Engineer: The target is a MOSC domain-containing protein from Intrasporangiaceae. Its sequence is: MSAELPPHVTEIRIYPVKGEPGQVLEDVEVEAGGLAGDRRKKAALHLVSVEEDVATHPRANLVVATPTALLEASVGQRLRIGGAEVFVTGKPSGCPGVYADVVAPGSLRVGDVLLAVGAGETAAPTA

The binder is an antibody Fv, starting as: VH: QITLKESGPTLVKPTQTLTLTCTFSGFSMILYGDAVSWIRQPPGKALEWLASIFSFHFKAYNPSLKSRLTVTKDTSKNQVVLTMTNMDPVDTATYYCARNWGFTPFYWGQGTLVTVSS VL: DIQMTQSPSSLSTSVGDRVTITCRASQDIGEYLAWYQQKPGKAPKLLIYDASTLRSGVASRFSGSGSGTDFTFTISSLQPEDVATYFCQQAYFISLTFGQGTKLEIK

Which site are we discussing?

Analyst: A surface formed by the target's two terminal regions, a helix and nearby strands. All structures and outcomes here are computed predictions, not assay results. HC and LC denote the binder's heavy and light chains, each numbered sequentially, and every step is compared with the baseline, the best design so far.

Engineer: Report the expected outcome of HC W101L.

Analyst: Likely impaired. This shrinks a CDR-H3 side chain, but neither version has a reliable pose, so contacts cannot explain the loss.

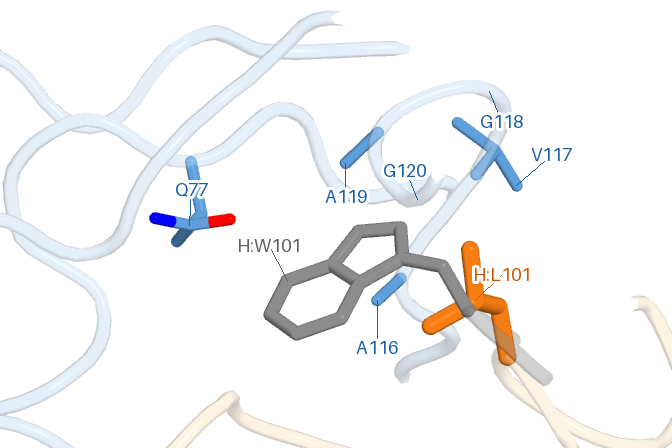
HC W101L is shown with the old side chain gray, the new one orange, and target Q77 and A116 to G120 blue. Each close-up shows one of several predicted models, with close polar atoms joined by dashes; the text follows the consensus of the predictions, so the two can differ.

Engineer: Does HC Y32Q damage the interface?

Analyst: Yes, binding likely suffers. A CDR-H1 ring becomes a polar amide, again with no dependable pose to interpret.

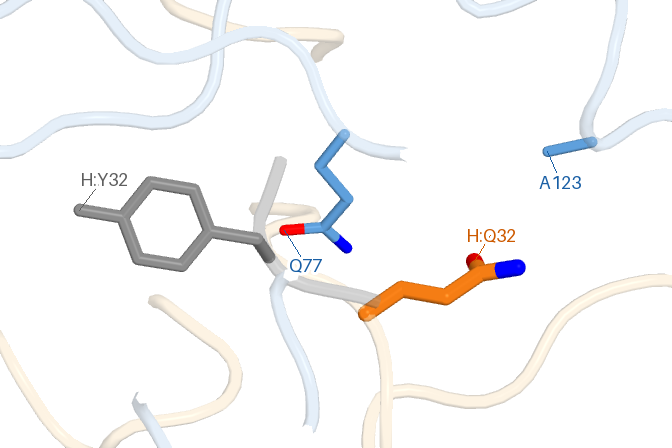
HC Y32Q appears near target Q77 and A123, with the old binder laid onto the new pose.

Engineer: Weaker or stronger with HC Y32L + LC Y92Q?

Analyst: Predicted weaker, so the start remains the baseline. CDR-H1 and CDR-L3 each lose a ring. Placement is still uncertain, and neither replacement can be blamed alone.

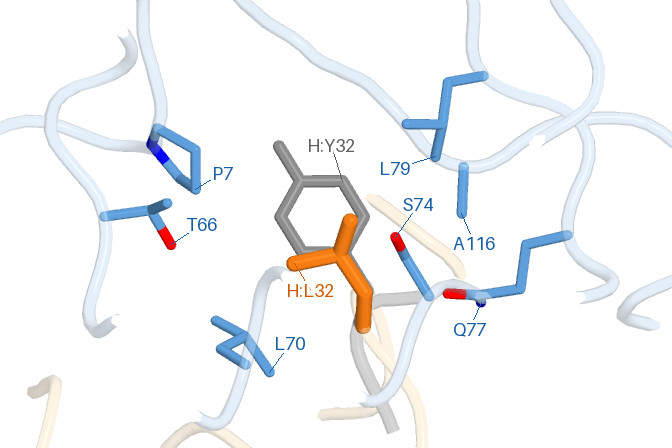
HC Y32L is shown with target residues including P7, L70 and L79.

Engineer: Does HC H57D lose or gain affinity?

Analyst: It gains predicted affinity and becomes the baseline. The binder now has a credible pose, although this CDR-H2 aspartate makes no consistent target contact that would explain it.

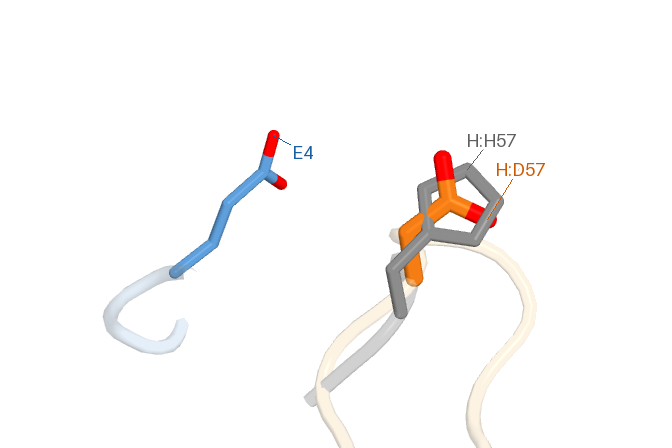
HC H57D appears beside target E4.

Engineer: Tell me whether HC L31G + HC Y32L binds better or worse.

Analyst: Far worse, by prediction. In the baseline, HC L31 grazes target A73, Q77 and E121. HC Y32 lies against target P7, L70, S74, L79 and L114, hydrogen-bonding to the L114 backbone. With both replaced, the pose becomes uncertain.

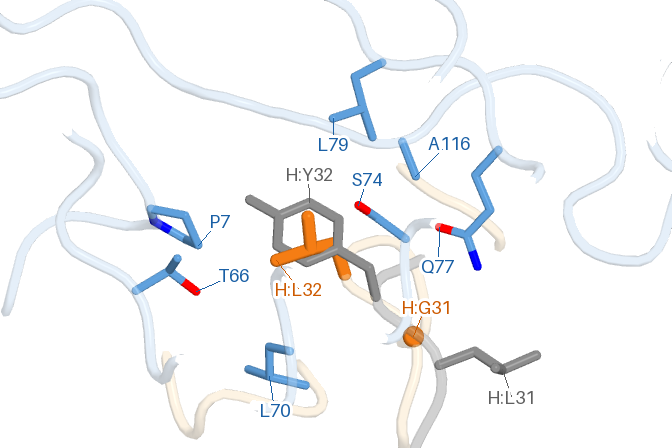
HC L31G + HC Y32L is shown with target residues including P7, L70, Q77 and L79.

Engineer: Does HC Y32L alone sacrifice binding strength?

Analyst: No, predicted strength improves, and it is kept. Leucine gives up the hydrogen bond but retains target P7 and L79, both nonpolar partners, while HC L31 gains target A124. This implicates HC L31G in the previous loss, perhaps because glycine removes packing and loosens the loop.

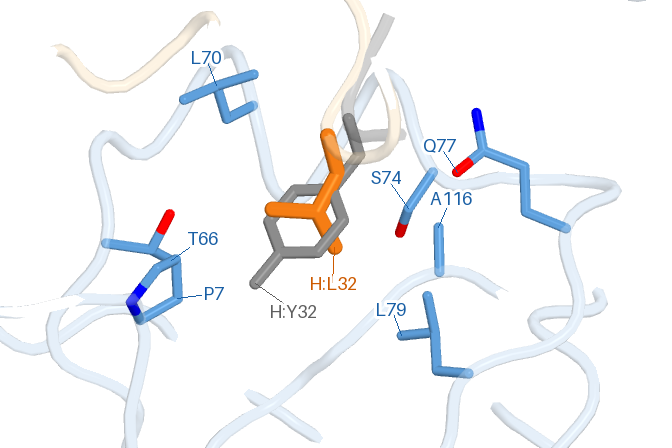
HC Y32L appears among target residues including P7, L70 and L79.

Engineer: Report the expected outcome of HC L31D + HC D57H.

Analyst: Likely much impaired. HC L31 rests on target A124 and HC D57 brushes target E4 in the baseline, but the variant has no reliable pose. Charging a nonpolar contact, undoing the helpful aspartate, or both could be responsible.

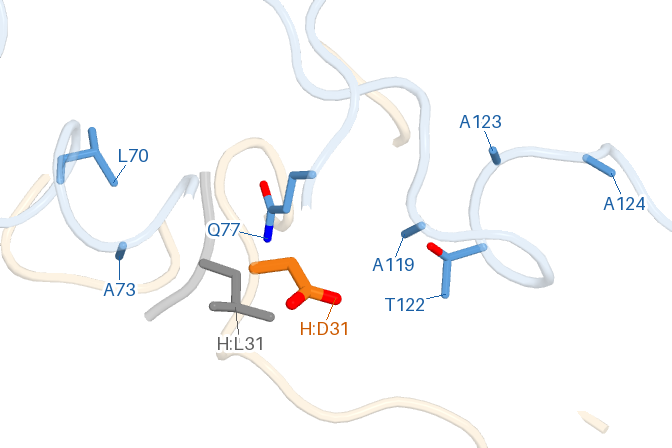
HC L31D is shown with target residues including A73, Q77 and A124.

Engineer: Does LC Y49Q damage the interface?

Analyst: Yes, binding likely suffers. This framework tyrosine covers target G118 and A119. Glutamine instead hydrogen-bonds to the G118 backbone, while HC L31 loses target A124 and HC F106 loses target A119. A broad ring seems to suit these small residues better.

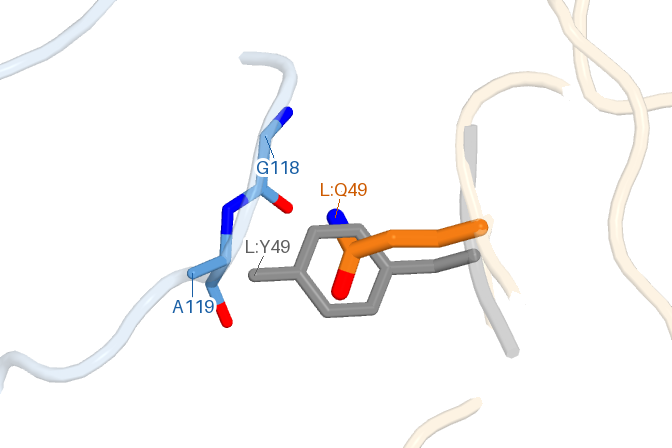
LC Y49Q appears beside target G118 and A119.

Engineer: Weaker or stronger with HC F56Y?

Analyst: Predicted stronger, and it carries forward. Either CDR-H2 ring sits against target P6, P7 and L70, and the added hydroxyl has no evident partner. HC L32 now also reaches target L70, so the benefit may be indirect.

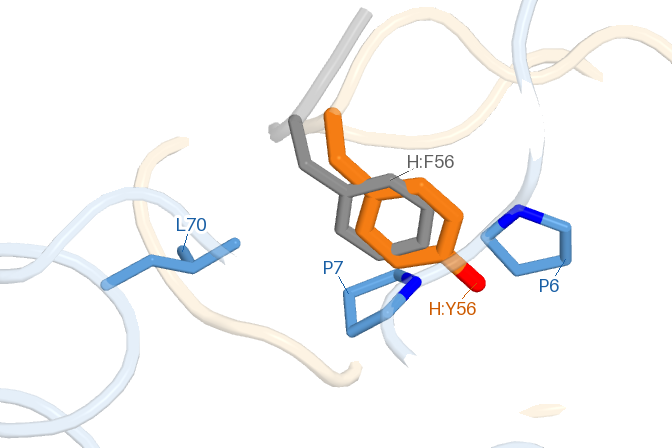
HC F56Y is shown with target P6, P7 and L70.

Engineer: Does HC F103L lose or gain affinity?

Analyst: It gains predicted affinity and joins the baseline. The contacts do not explain why. In CDR-H3, phenylalanine presses on target L115, which leucine only skims. Meanwhile HC L32 trades target P7, L70 and L79 for A116.

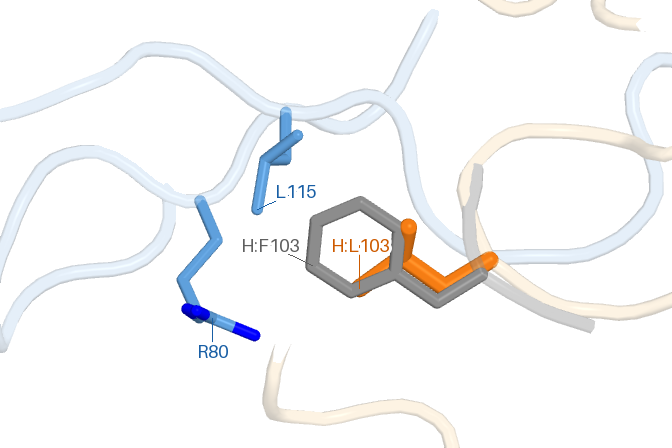
HC F103L appears with target R80 and L115.

Engineer: Tell me whether HC F58Y binds better or worse.

Analyst: Neither; predicted binding looks about equal, and phenylalanine stays. Both CDR-H2 rings lie along target E4, L5 and P6, suggesting the hydroxyl adds little.

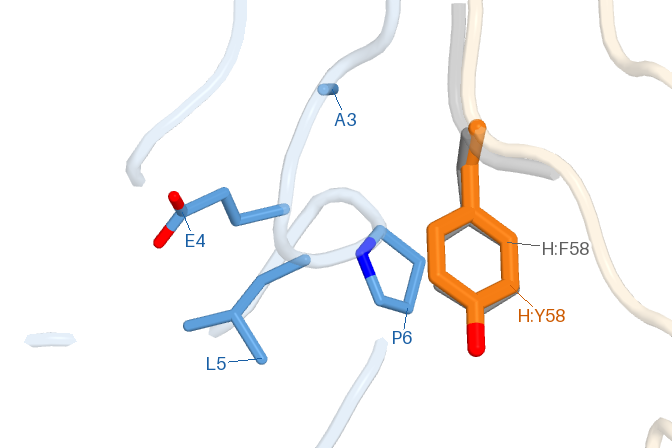
HC F58Y is shown alongside target A3 to P6.

Engineer: Does HC Y107N sacrifice binding strength?

Analyst: No, predicted strength is preserved, though the baseline stays. The CDR-H3 tyrosine touches target A123 and hydrogen-bonds to its backbone, whereas asparagine makes no lasting contact. That attachment to the target's tail appears dispensable.

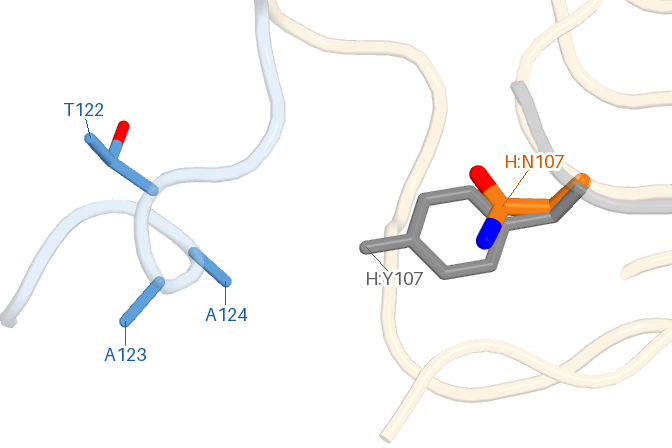
HC Y107N appears with target T122, A123 and A124.

Engineer: Report the expected outcome of HC W101L on the current baseline.

Analyst: Likely much impaired. Tryptophan spans target Q77, A116, V117, A119 and G120 and hydrogen-bonds to the V117 backbone. Leucine merely grazes A116 and V117. The pose shifts, rearranging CDR-H1 contacts and taking HC Y56 off target P6 and P7. The large indole probably anchors the binder.

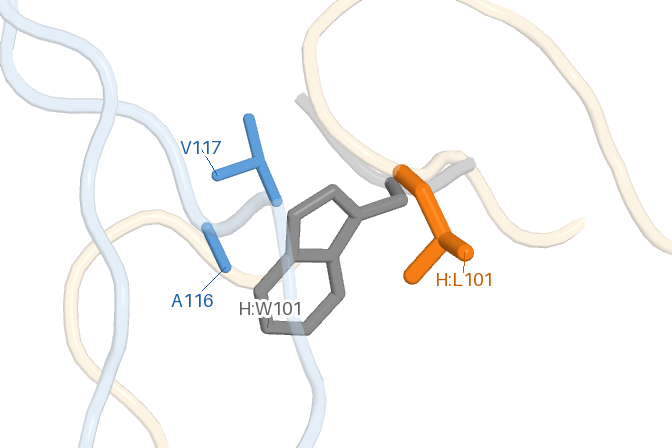
HC W101L is shown near target A116 and V117, with the old binder laid onto the new pose.

Engineer: Does HC G33P damage the interface?

Analyst: Yes, binding likely suffers greatly. This CDR-H1 glycine scarcely meets target A116. Proline contacts both Q77 and A116, while HC L32 loses A116. Although HC L31 gains target A69 and HC L103 gains target L115, the extra packing may come with crowding or backbone strain.

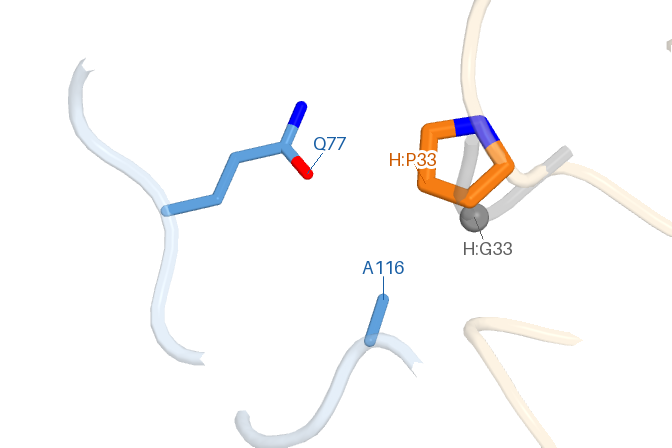
HC G33P appears beside target Q77 and A116.

Engineer: Weaker or stronger with LC Y32W?

Analyst: Neither, by prediction, so tyrosine stays. Both CDR-L1 rings meet target R80 and V117, but tryptophan lacks the hydrogen bond to target E85. HC L103 gains target L115 as HC L32 loses target A116. Ring packing may matter more here than that bond.

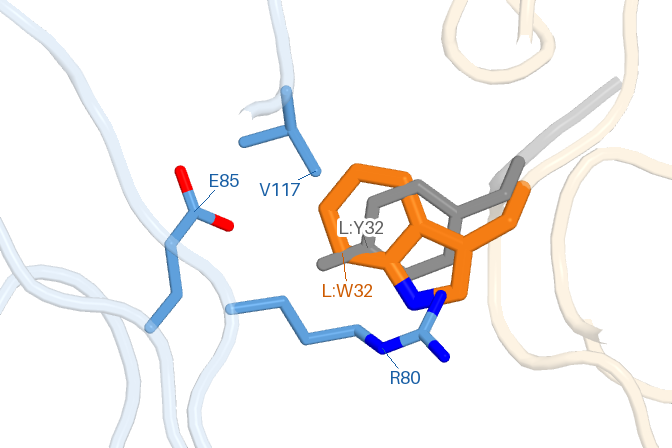
LC Y32W is shown with target R80, E85 and V117.

Engineer: Does HC G33E lose or gain affinity?

Analyst: It loses predicted affinity heavily. Glycine's light touch on target A116 gives way to an uncertain pose. Since proline also fares badly, this position probably needs glycine's small size or backbone freedom.

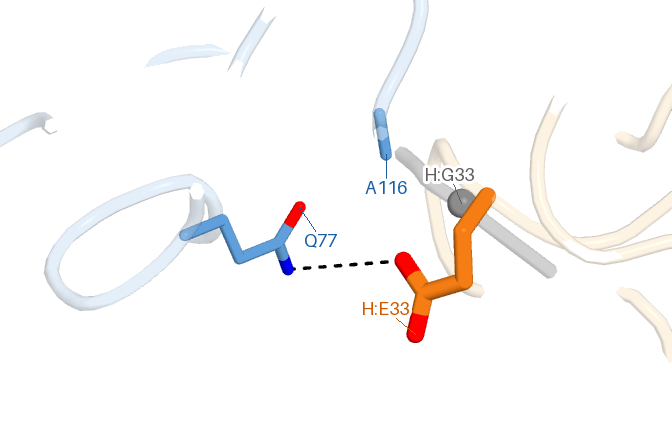
HC G33E appears with target Q77 and A116.

Engineer: Tell me whether LC E31K + LC I94F binds better or worse.

Analyst: Better, by prediction, and both are kept. Neither old residue has a stable target contact. In CDR-L1, LC K31 forms a salt bridge with target E85, despite lying near the like charge of target R78. In CDR-L3, LC F94 reaches a nonpolar patch of target P6, V113 and L115. HC L103 also gains target L115, while HC L32 loses target A116. Either replacement could help, and this step cannot separate them.

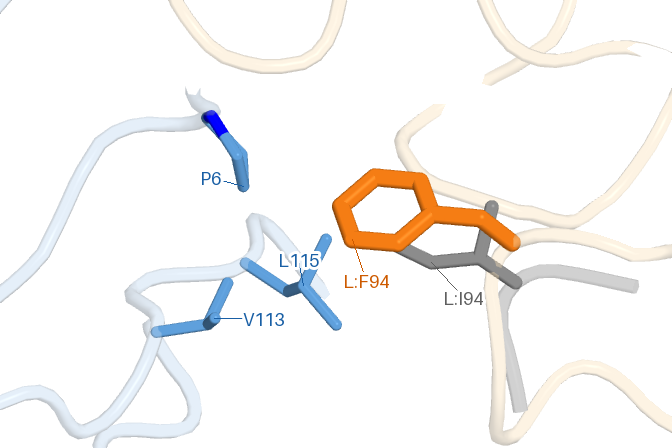
LC I94F is shown with target P6, V113 and L115.

Engineer: Which design ranks best overall?

Analyst: The one carrying HC Y32L + HC F56Y + HC H57D + HC F103L + LC E31K + LC I94F. It has a confidently modelled interface and is predicted to bind far better than the start. Its sequence is: VH: QITLKESGPTLVKPTQTLTLTCTFSGFSMILLGDAVSWIRQPPGKALEWLASIFSYDFKAYNPSLKSRLTVTKDTSKNQVVLTMTNMDPVDTATYYCARNWGLTPFYWGQGTLVTVSS VL: DIQMTQSPSSLSTSVGDRVTITCRASQDIGKYLAWYQQKPGKAPKLLIYDASTLRSGVASRFSGSGSGTDFTFTISSLQPEDVATYFCQQAYFFSLTFGQGTKLEIK

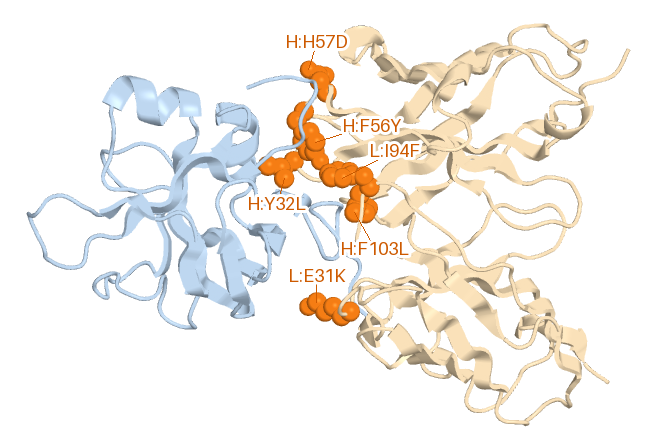
The final complex shows the target pale blue, the binder pale orange, and side chains that differ from the start as orange spheres.

Engineer: What does this target want from a binder?

Analyst: The predictions favor aromatic coverage of both terminal regions. Along target A116 to G120, that means tryptophan at HC 101 and tyrosine at LC 49, accompanied by HC F106. Along target E4 to P7, it means tyrosine at HC 56 and either phenylalanine or tyrosine at HC 58.

Around target R80, tyrosine or tryptophan serves at LC 32, alongside LC Y92. LC D50 pairs with target R78, though no step tests it. Lysine at LC 31, facing target E85, and phenylalanine at LC 94, facing the nonpolar patch, are favored as a pair.

Larger is not always better: the predictions prefer leucine to the original rings at HC 32 and HC 103, and aspartate to histidine at HC 57. They argue against shrinking HC W101 to leucine, exchanging LC Y49 for glutamine, stripping HC L31 to glycine, or putting proline or glutamate in place of HC G33.